# Side-chain substitutions in a minibinder against ferredoxin

A loop cysteine, set among small and hydrophobic residues with acidic side chains nearby, marked the site on the target, a ferredoxin from Ignavibacteriota.

Target sequence: MAVIITEDCISCNACEAECPNNAIYGAGETYNYGGEEKDTLNDEHTYIVPEKCTECVGFYDEPQCIAACPTEAIIQDENNQETQEELMAKKEKLDEIGR

Starting minibinder of 90 residues: SSSSSRGATAAERRAVRRILRKILRILRKKFTPEQLRFVEVMADTMTPKGAEKLLELLKSPKADRVAKRLRPTLEILERLMARKRANGNG

A model of the two together, with the target as the first chain:
Amino acid sequence: MAVIITEDCISCNACEAECPNNAIYGAGETYNYGGEEKDTLNDEHTYIVPEKCTECVGFYDEPQCIAACPTEAIIQDENNQETQEELMAKKEKLDEIGR
Amino acid sequence: SSSSSRGATAAERRAVRRILRKILRILRKKFTPEQLRFVEVMADTMTPKGAEKLLELLKSPKADRVAKRLRPTLEILERLMARKRANGNG
């Protein structure tokens, strides 16, 4: 997952509204994957679930959450890039199990 | 305290509201009363750390840029919260 939320995040969750995969959750919230509730991945600020983030592949040409952020806290991390094939595989999985 | 899930505690919500009052004083000079109502939507999703970060940014040289972006963000949040209330999902 090449999209990350940095410490400039104010935990407003506006980015959640723009995510086509329901991959974004509030600080300390449990998340849902395939109908199962999972422990939170971040207690300090809004977080993105890597298994649910396709970087918007299959929906848009670019990640939609970045533009929604009022403090520019969401950036692309070149150190965690995934191929388009990997991102499409995530989308196909989510299409099957739900998002 | 539970070891598995975390929503905001009552104490955390009180802390956030105290900080948001300071933020509203700053924003009153820049936002209309209607726009200020959107700040209360954020109170349900923010942490105390997030609220302090926003206050810090609004007092910094970035303040004008953040304030300009905050307006469309609040509109997005109002749609999100309305959607969640309609679905019975808080």
């Amino acid at each position: 997952m090449a999209v990350i939320i940095t410490e400039d995040c104010i935990s407003c969750n506006a980015c959640e509204a723009e995510c086509p995969n329901n991959a974004i959750y509030g600080a300390g919230e449990t998340y849902n994957y395939g109908g199962e509730e999972k422990d939170t991945l971040n207690d300090e600020h809004t977080y993105i679930v890597p298994e649910k983030c396709t970087e918007c592949v299959g929906f848009y040409d670019e990640p939609q959450c970045i533009a929604a952020c009022p403090t520019e806290a969401i950036i692309q991390d070149e150190n965690n890039q995934e191929t388009q094939e990997e991102l499409m595989a995530k989308k196909e999985k989510l299409d099957e199990i739900g998002r | 305290s539970s070891s598995s899930s975390r929503g905001a505690t009552a104490a955390e919500r009180r802390a956030v509201r105290r900080i948001l009052r300071k933020i509203l004083r700053i924003l009153r000079k820049k936002f209309t009363p209607e726009q200020l109502r959107f700040v209360e939507v954020m109170a349900d999703t923010m942490t105390p750390k997030g609220a302090e970060k926003l206050l810090e940014l609004l007092k910094s040289p970035k303040a004008d840029r953040v304030a300009k972006r905050l307006r469309p963000t609040l509109e997005i949040l109002e749609r999100l919260m309305a959607r969640k209330r309609a679905n019975g999902n808080g």

All structures and binding outcomes were computed rather than measured. Each variant was built on and compared with the current lead, initially the starting design.

## 1. T45R/V66F/R83I

T45R/V66F/R83I was expected to weaken the complex. In binder helix 2, Arg45 replaced threonine's hydrogen bond to the target's Cys12 backbone with salt bridges to its Glu16 and Glu29. In helix 4, Phe66 rested on target Pro70, while Ile83 made no lasting contact. Binder Lys53 and Leu57 also lost packing, so the new charge pairs may have come at the expense of fit elsewhere.

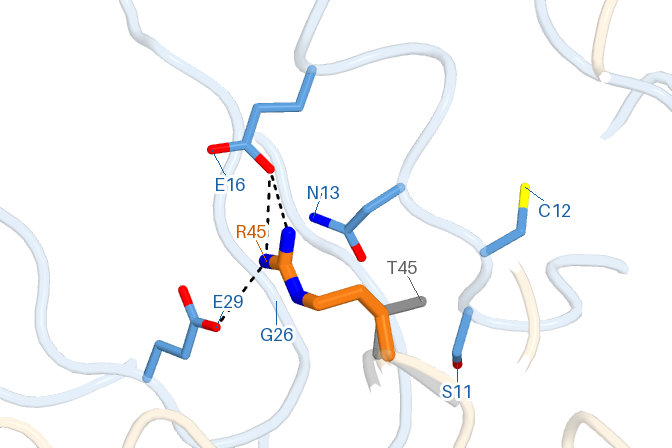
T45R, with the old side chain gray, the new one orange, and target residues including Cys12, Glu16 and Glu29 blue. In every panel, a dashed line is a polar contact in that particular model; the discussion ignores those that don't recur across predictions.

## 2. V66Y/K84V

Evaluation of V66Y/K84V predicted a far looser binder than the current lead. Binder Val66 had grazed target Pro70 and Thr71, and binder Lys84 had paired with target Glu16. The variant could not be placed reliably, leaving crowding and the loss of a charge pair as conjectures.

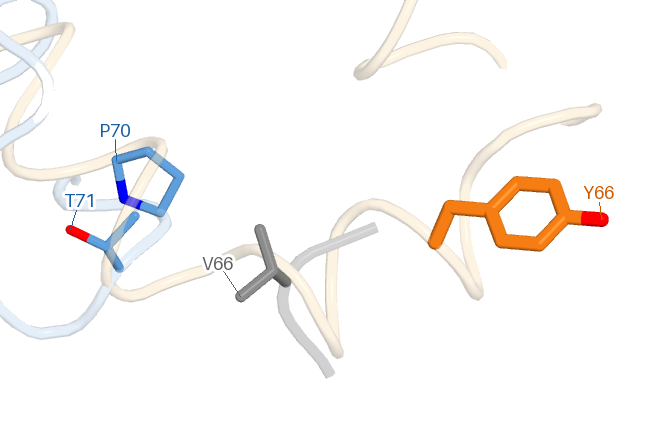
V66Y laid onto the earlier pose, beside target Pro70 and Thr71.

## 3. M46W/T47S/K84R

Owing to M46W/T47S/K84R, the modelled complex weakened greatly. The binder's loop residue Met46 had lain against target Ile10, with neighbouring Thr47 at the fringe of the interface. A rigid tryptophan may fit less readily than flexible methionine, whereas K84R conserved the charge. No dependable binding arrangement emerged to test this.

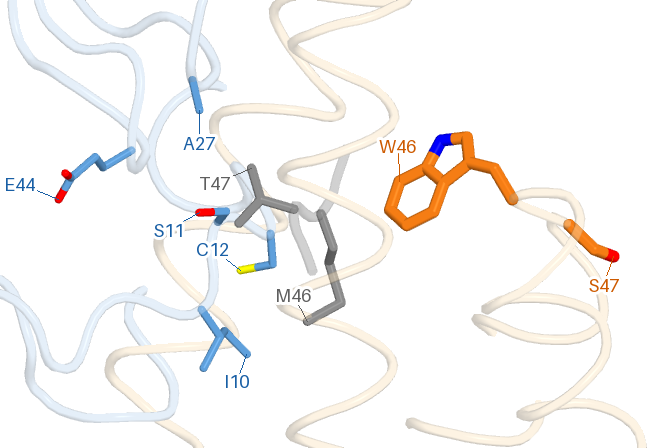
M46W/T47S laid onto the earlier pose, near target Ile10, Ser11, Cys12, Ala27 and Glu44.

## 4. R69I/L80A

R69I/L80A was expected to weaken binding. In binder helix 4, Ile69 still met target Pro70 and Glu72, but its hydrocarbon side chain could not reproduce arginine's hydrogen bond to the target's Cys69 backbone. Binder Leu80 had covered target Glu16 and Ala17, whereas alanine only brushed Ala17. This variant did not separate the two losses.

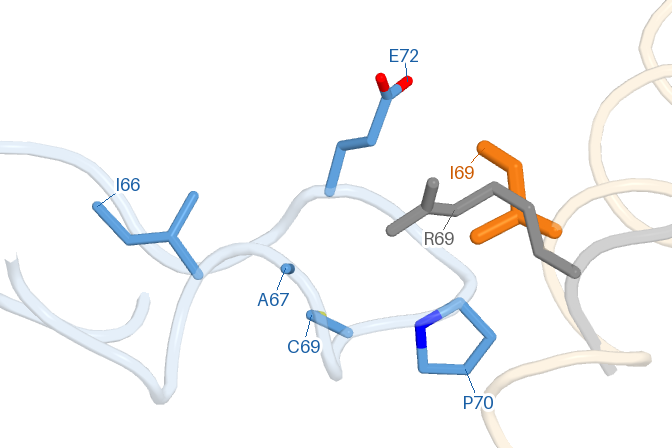
R69I beside target Ile66, Ala67, Cys69, Pro70 and Glu72.

## 5. T73Y

With T73Y, the resulting binder was predicted to be far looser. Binder Thr73, in helix 4, had hydrogen-bonded to the backbone of target Ala68. Tyrosine gave up that bond while reaching target Cys12 and Ala14, and binder Met42, Lys53 and Leu57 each lost packing. The ring was probably too large for this close approach and disturbed the surrounding fit.

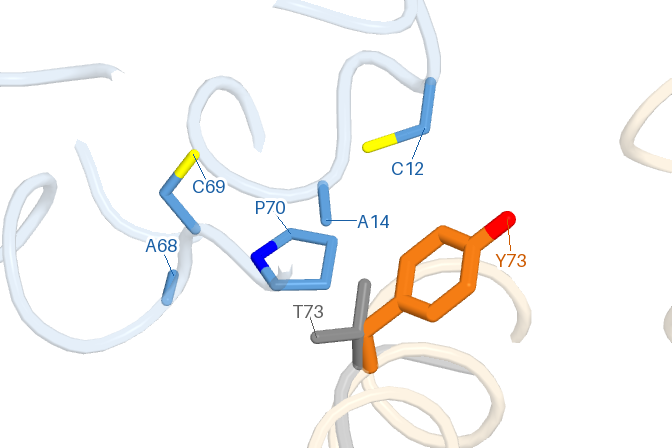
T73Y among target Cys12, Ala14, Ala68, Cys69 and Pro70.

## 6. R6K/V41A/T45D

Owing to R6K/V41A/T45D, the predicted complex weakened. Binder position 6 lost a faint contact with target Glu29, and position 41 had no stable contact in either form. Binder Asp45 lost threonine's bond to the target's Cys12 backbone. A carboxylate cannot donate a hydrogen bond and may be repelled by this acidic target, making T45D a plausible but unproven cause.

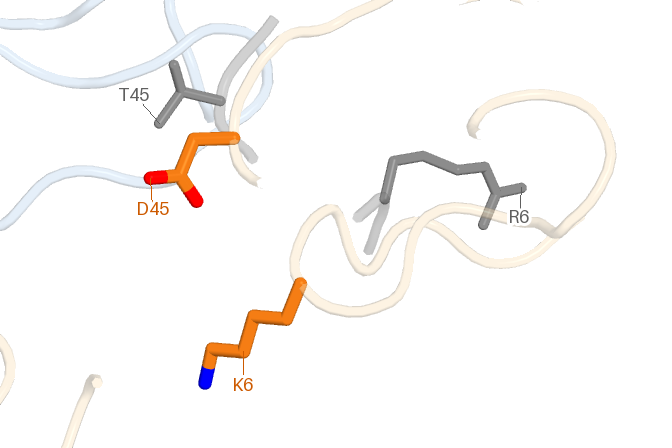
R6K/T45D with the old binder laid onto the new pose and no target residue close enough to draw.

## 7. S5K/L80A

S5K/L80A was expected to strengthen the complex, and the variant became the current lead. In the binder's N-terminal loop, Ser5 had skimmed target Gly28; the longer, positive Lys5 lay against target Glu29. Binder Ser4 also gained a backbone-to-backbone hydrogen bond with target Thr30. Because L80A again reduced packing, better engagement of the loop seemed the likelier source of the gain.

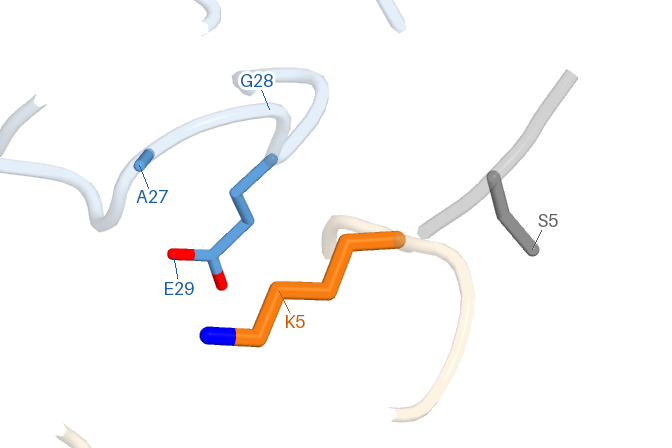
S5K near target Ala27, Gly28 and Glu29, with the old binder laid onto the new pose.

## 8. T45S

Evaluation of T45S predicted a tighter binder, and the substitution was carried forward. Binder Ser45 hydrogen-bonded to the backbone of target Ser11 and Cys12, just as threonine had in the preceding lead. These contacts did not explain the gain, although removing a methyl group may have let the hydroxyl settle more comfortably.

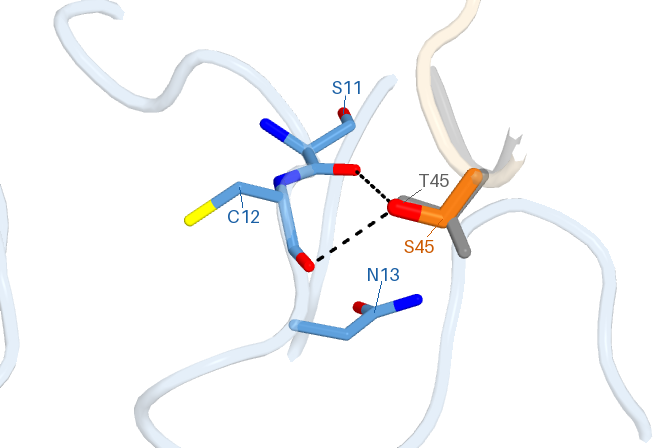
T45S beside target Ser11, Cys12 and Asn13.

## 9. G7S/L77H/A80L

Owing to G7S/L77H/A80L, the modelled complex strengthened, and all three entered the current lead. Binder Ser7 made no lasting contact, and His77 touched target Ala14 more lightly than leucine had. The restored Leu80 covered target Asn13, Glu16 and Ala17, while binder Arg79 and Lys84 regained salt bridges to target Glu18 and Glu16, respectively. Better seating of helix 4 probably outweighed losses in helix 2, including Ser45's bond to target Cys12.

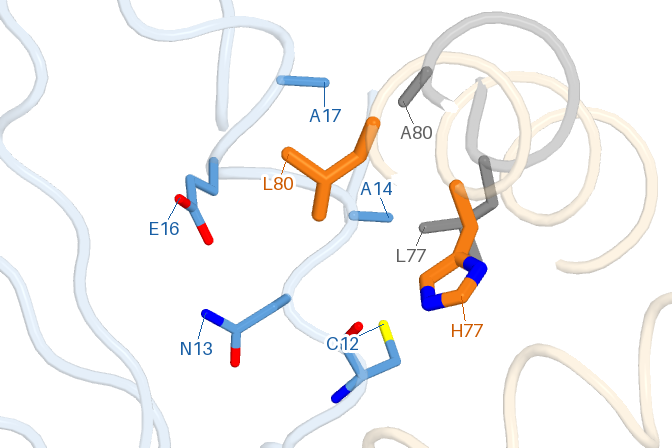
A80L/L77H near target Cys12, Asn13, Ala14, Glu16 and Ala17.

## 10. S1H/K53H/L80N

S1H/K53H/L80N was expected to weaken the complex severely. In binder helix 3, His53 kept its packing and bonded to the backbone of target Glu7, but lost the salt bridge to target Asp8, as expected of a mostly neutral side chain. Binder Asn80 traded some packing for a hydrogen bond to target Glu18. His1 left target Asn32, and binder Ser4 lost hydrogen bonds. Any of these regions could have contributed.

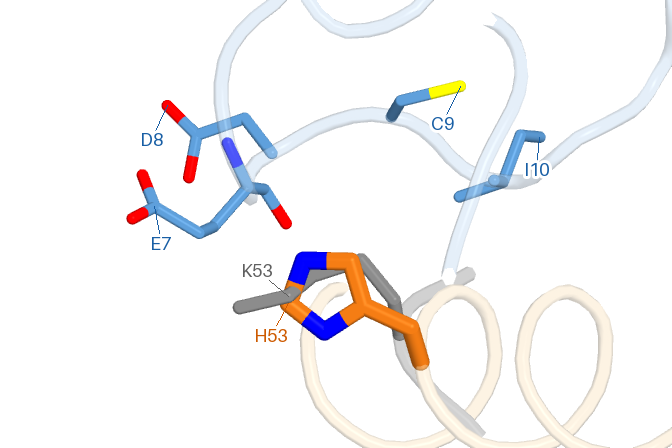
K53H beside target Glu7, Asp8, Cys9 and Ile10.

## 11. S2G

With S2G, the binder was predicted to be about as tight as the current lead, which was retained. Serine and glycine alike only skimmed target Tyr31, Asn32 and Glu37, suggesting that this loop side chain contributed little.

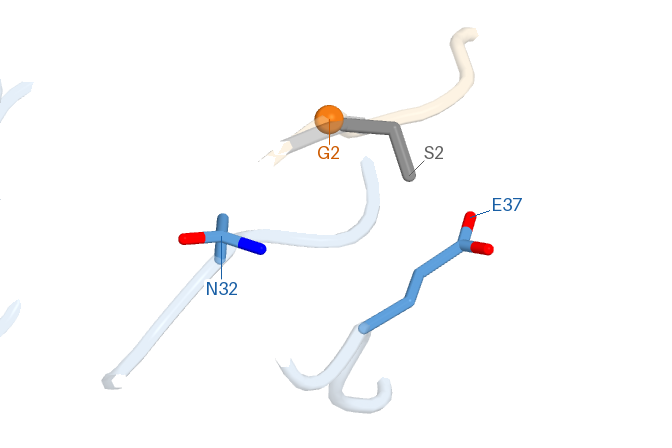
S2G near target Asn32 and Glu37.

## 12. L70F/H77N/R83M

Owing to L70F/H77N/R83M, the computed complex weakened sharply. In binder helix 4, Phe70 stayed on target Pro70, Asn77 lost histidine's light contacts, and Met83 lost arginine's hydrogen bond to the target's Ala17 backbone. Binder Phe38 and Val66 gained packing while Ser1 and Ser3 lost it, suggesting a wider rearrangement that could not be assigned to one substitution.

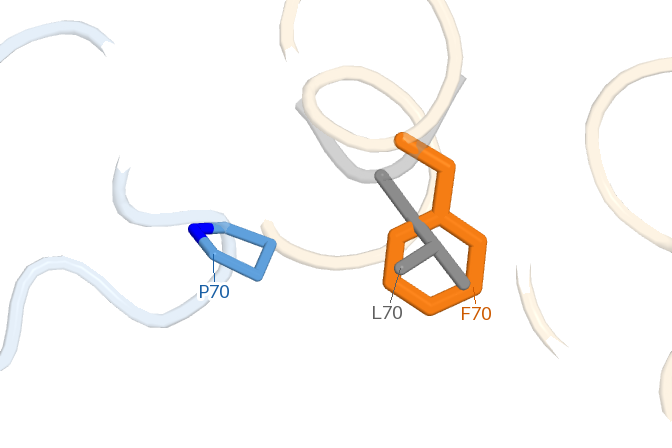
L70F against target Pro70.

## 13. K5R/L54Y/R65Y

K5R/L54Y/R65Y was expected to weaken binding greatly. Binder Arg5 added a salt bridge to target Glu29, and Tyr54 remained on target Ile10. However, binder Tyr65 offered target Glu72 a hydrogen bond in place of a salt bridge, Lys62 lost its pairing with target Asp8, and binder Arg69 changed partners. Disruption of this basic stretch of helix 4 may have dominated.

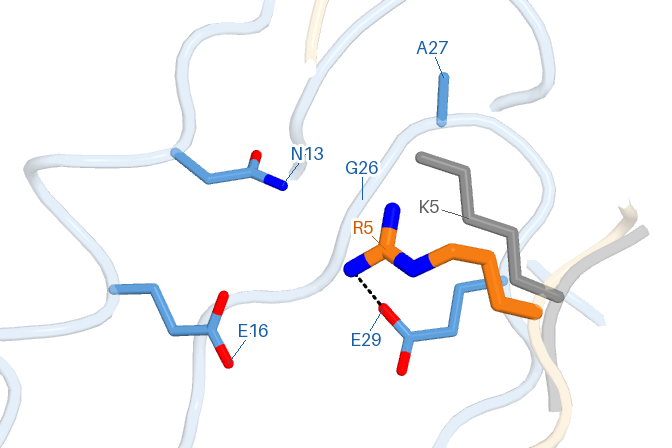
K5R near target Asn13, Glu16, Gly26, Ala27 and Glu29.

## 14. L54F

Evaluation of L54F predicted a binder about as tight as the current lead, and it was not adopted. In binder helix 3, phenylalanine lay on target Ile10 as leucine had, and binder Val66 gained packing against target Thr71. The position apparently accommodated a ring without benefiting from it.

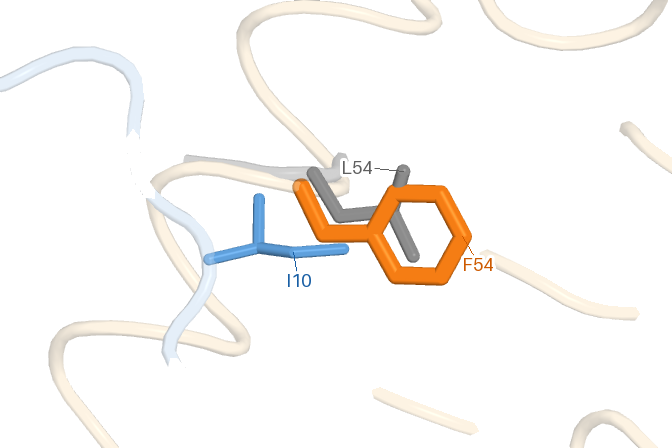
L54F against target Ile10.

## 15. S45N/V66A/L80P

Owing to S45N/V66A/L80P, the predicted complex became much weaker. Binder positions 45 and 66 remained in marginal contact, while Pro80 lost leucine's hold on target Asn13, Glu16 and Ala17. The binder shifted on the target and shed N-terminal contacts. Proline lacks a backbone amide hydrogen and may have distorted helix 4, though its effect was not isolated.

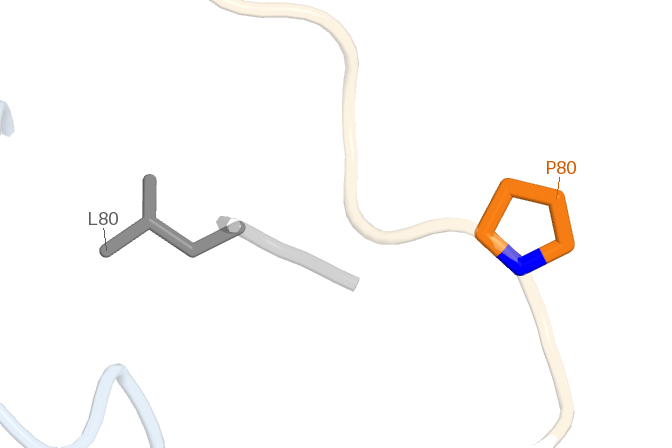
L80P with the old binder laid onto the new pose and no target residue within drawing range.

## 16. T47S

T47S was expected to leave the complex essentially unchanged, and it was not kept. The binder's loop residue Thr47 had grazed target Ser11, Ala27 and Glu44; serine grazed only Ser11. This tolerance pointed toward M46W or K84R as the cause of the decline in variant 3, although the lead had since changed.

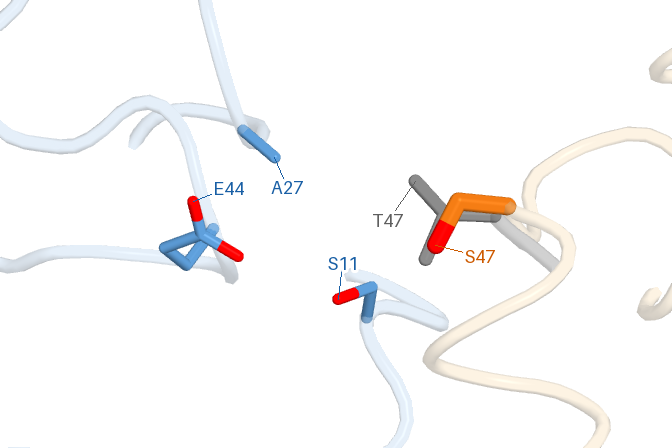
T47S near target Ser11, Ala27 and Glu44.

## The final design and the target's preferences

Variant 9 was the best overall, with far stronger predicted binding than the start and a confidently modelled interface. It carried S5K/G7S/T45S/L77H, position 80 having returned to leucine.

Final sequence: SSSSKRSATAAERRAVRRILRKILRILRKKFTPEQLRFVEVMADSMTPKGAEKLLELLKSPKADRVAKRLRPTLEIHERLMARKRANGNG

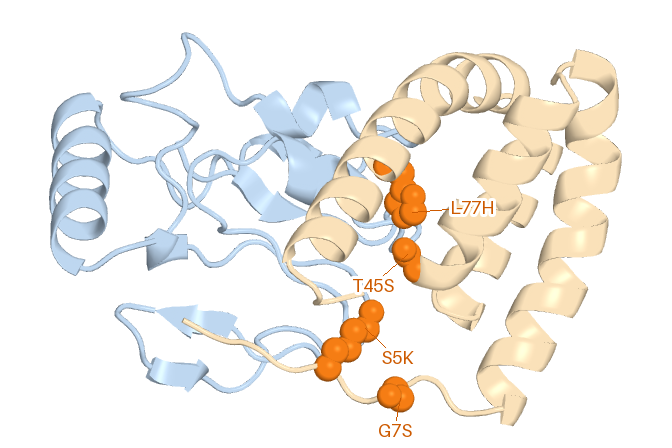
The final complex, with the target pale blue, the binder pale orange and side chains differing from the start as orange spheres.

The predictions favored a hydrophobic centre bordered by positive charge. Binder Met42, Met46 and Leu54 covered target Ile10 and Cys12, Leu70 met target Pro70, and Ile76 and Leu80 lay along the target's helix from Ala14 to Glu18. Around them, binder Lys49, Lys53, Lys62, Arg65, Arg79 and Lys84 paired with target carboxylates, while Arg69 and Arg83 bonded to the target backbone. Most of these roles were inferred from contacts rather than isolated by substitution.

Single substitutions supported small hydroxyl side chains close to the target backbone: serine over threonine at binder position 45, and threonine over tyrosine at 73. The favored designs also held their N-terminal loop, including Ser4 and Lys5, against target Glu29 and Thr30. Binder positions 2, 47 and 54 tolerated conservative changes.

The predictions argued against bulk at binder position 73 and, less certainly because substitutions were combined, against charge at 45, large aromatics at 46 or 66, proline at 80, and removal of the basic side chains at the interface.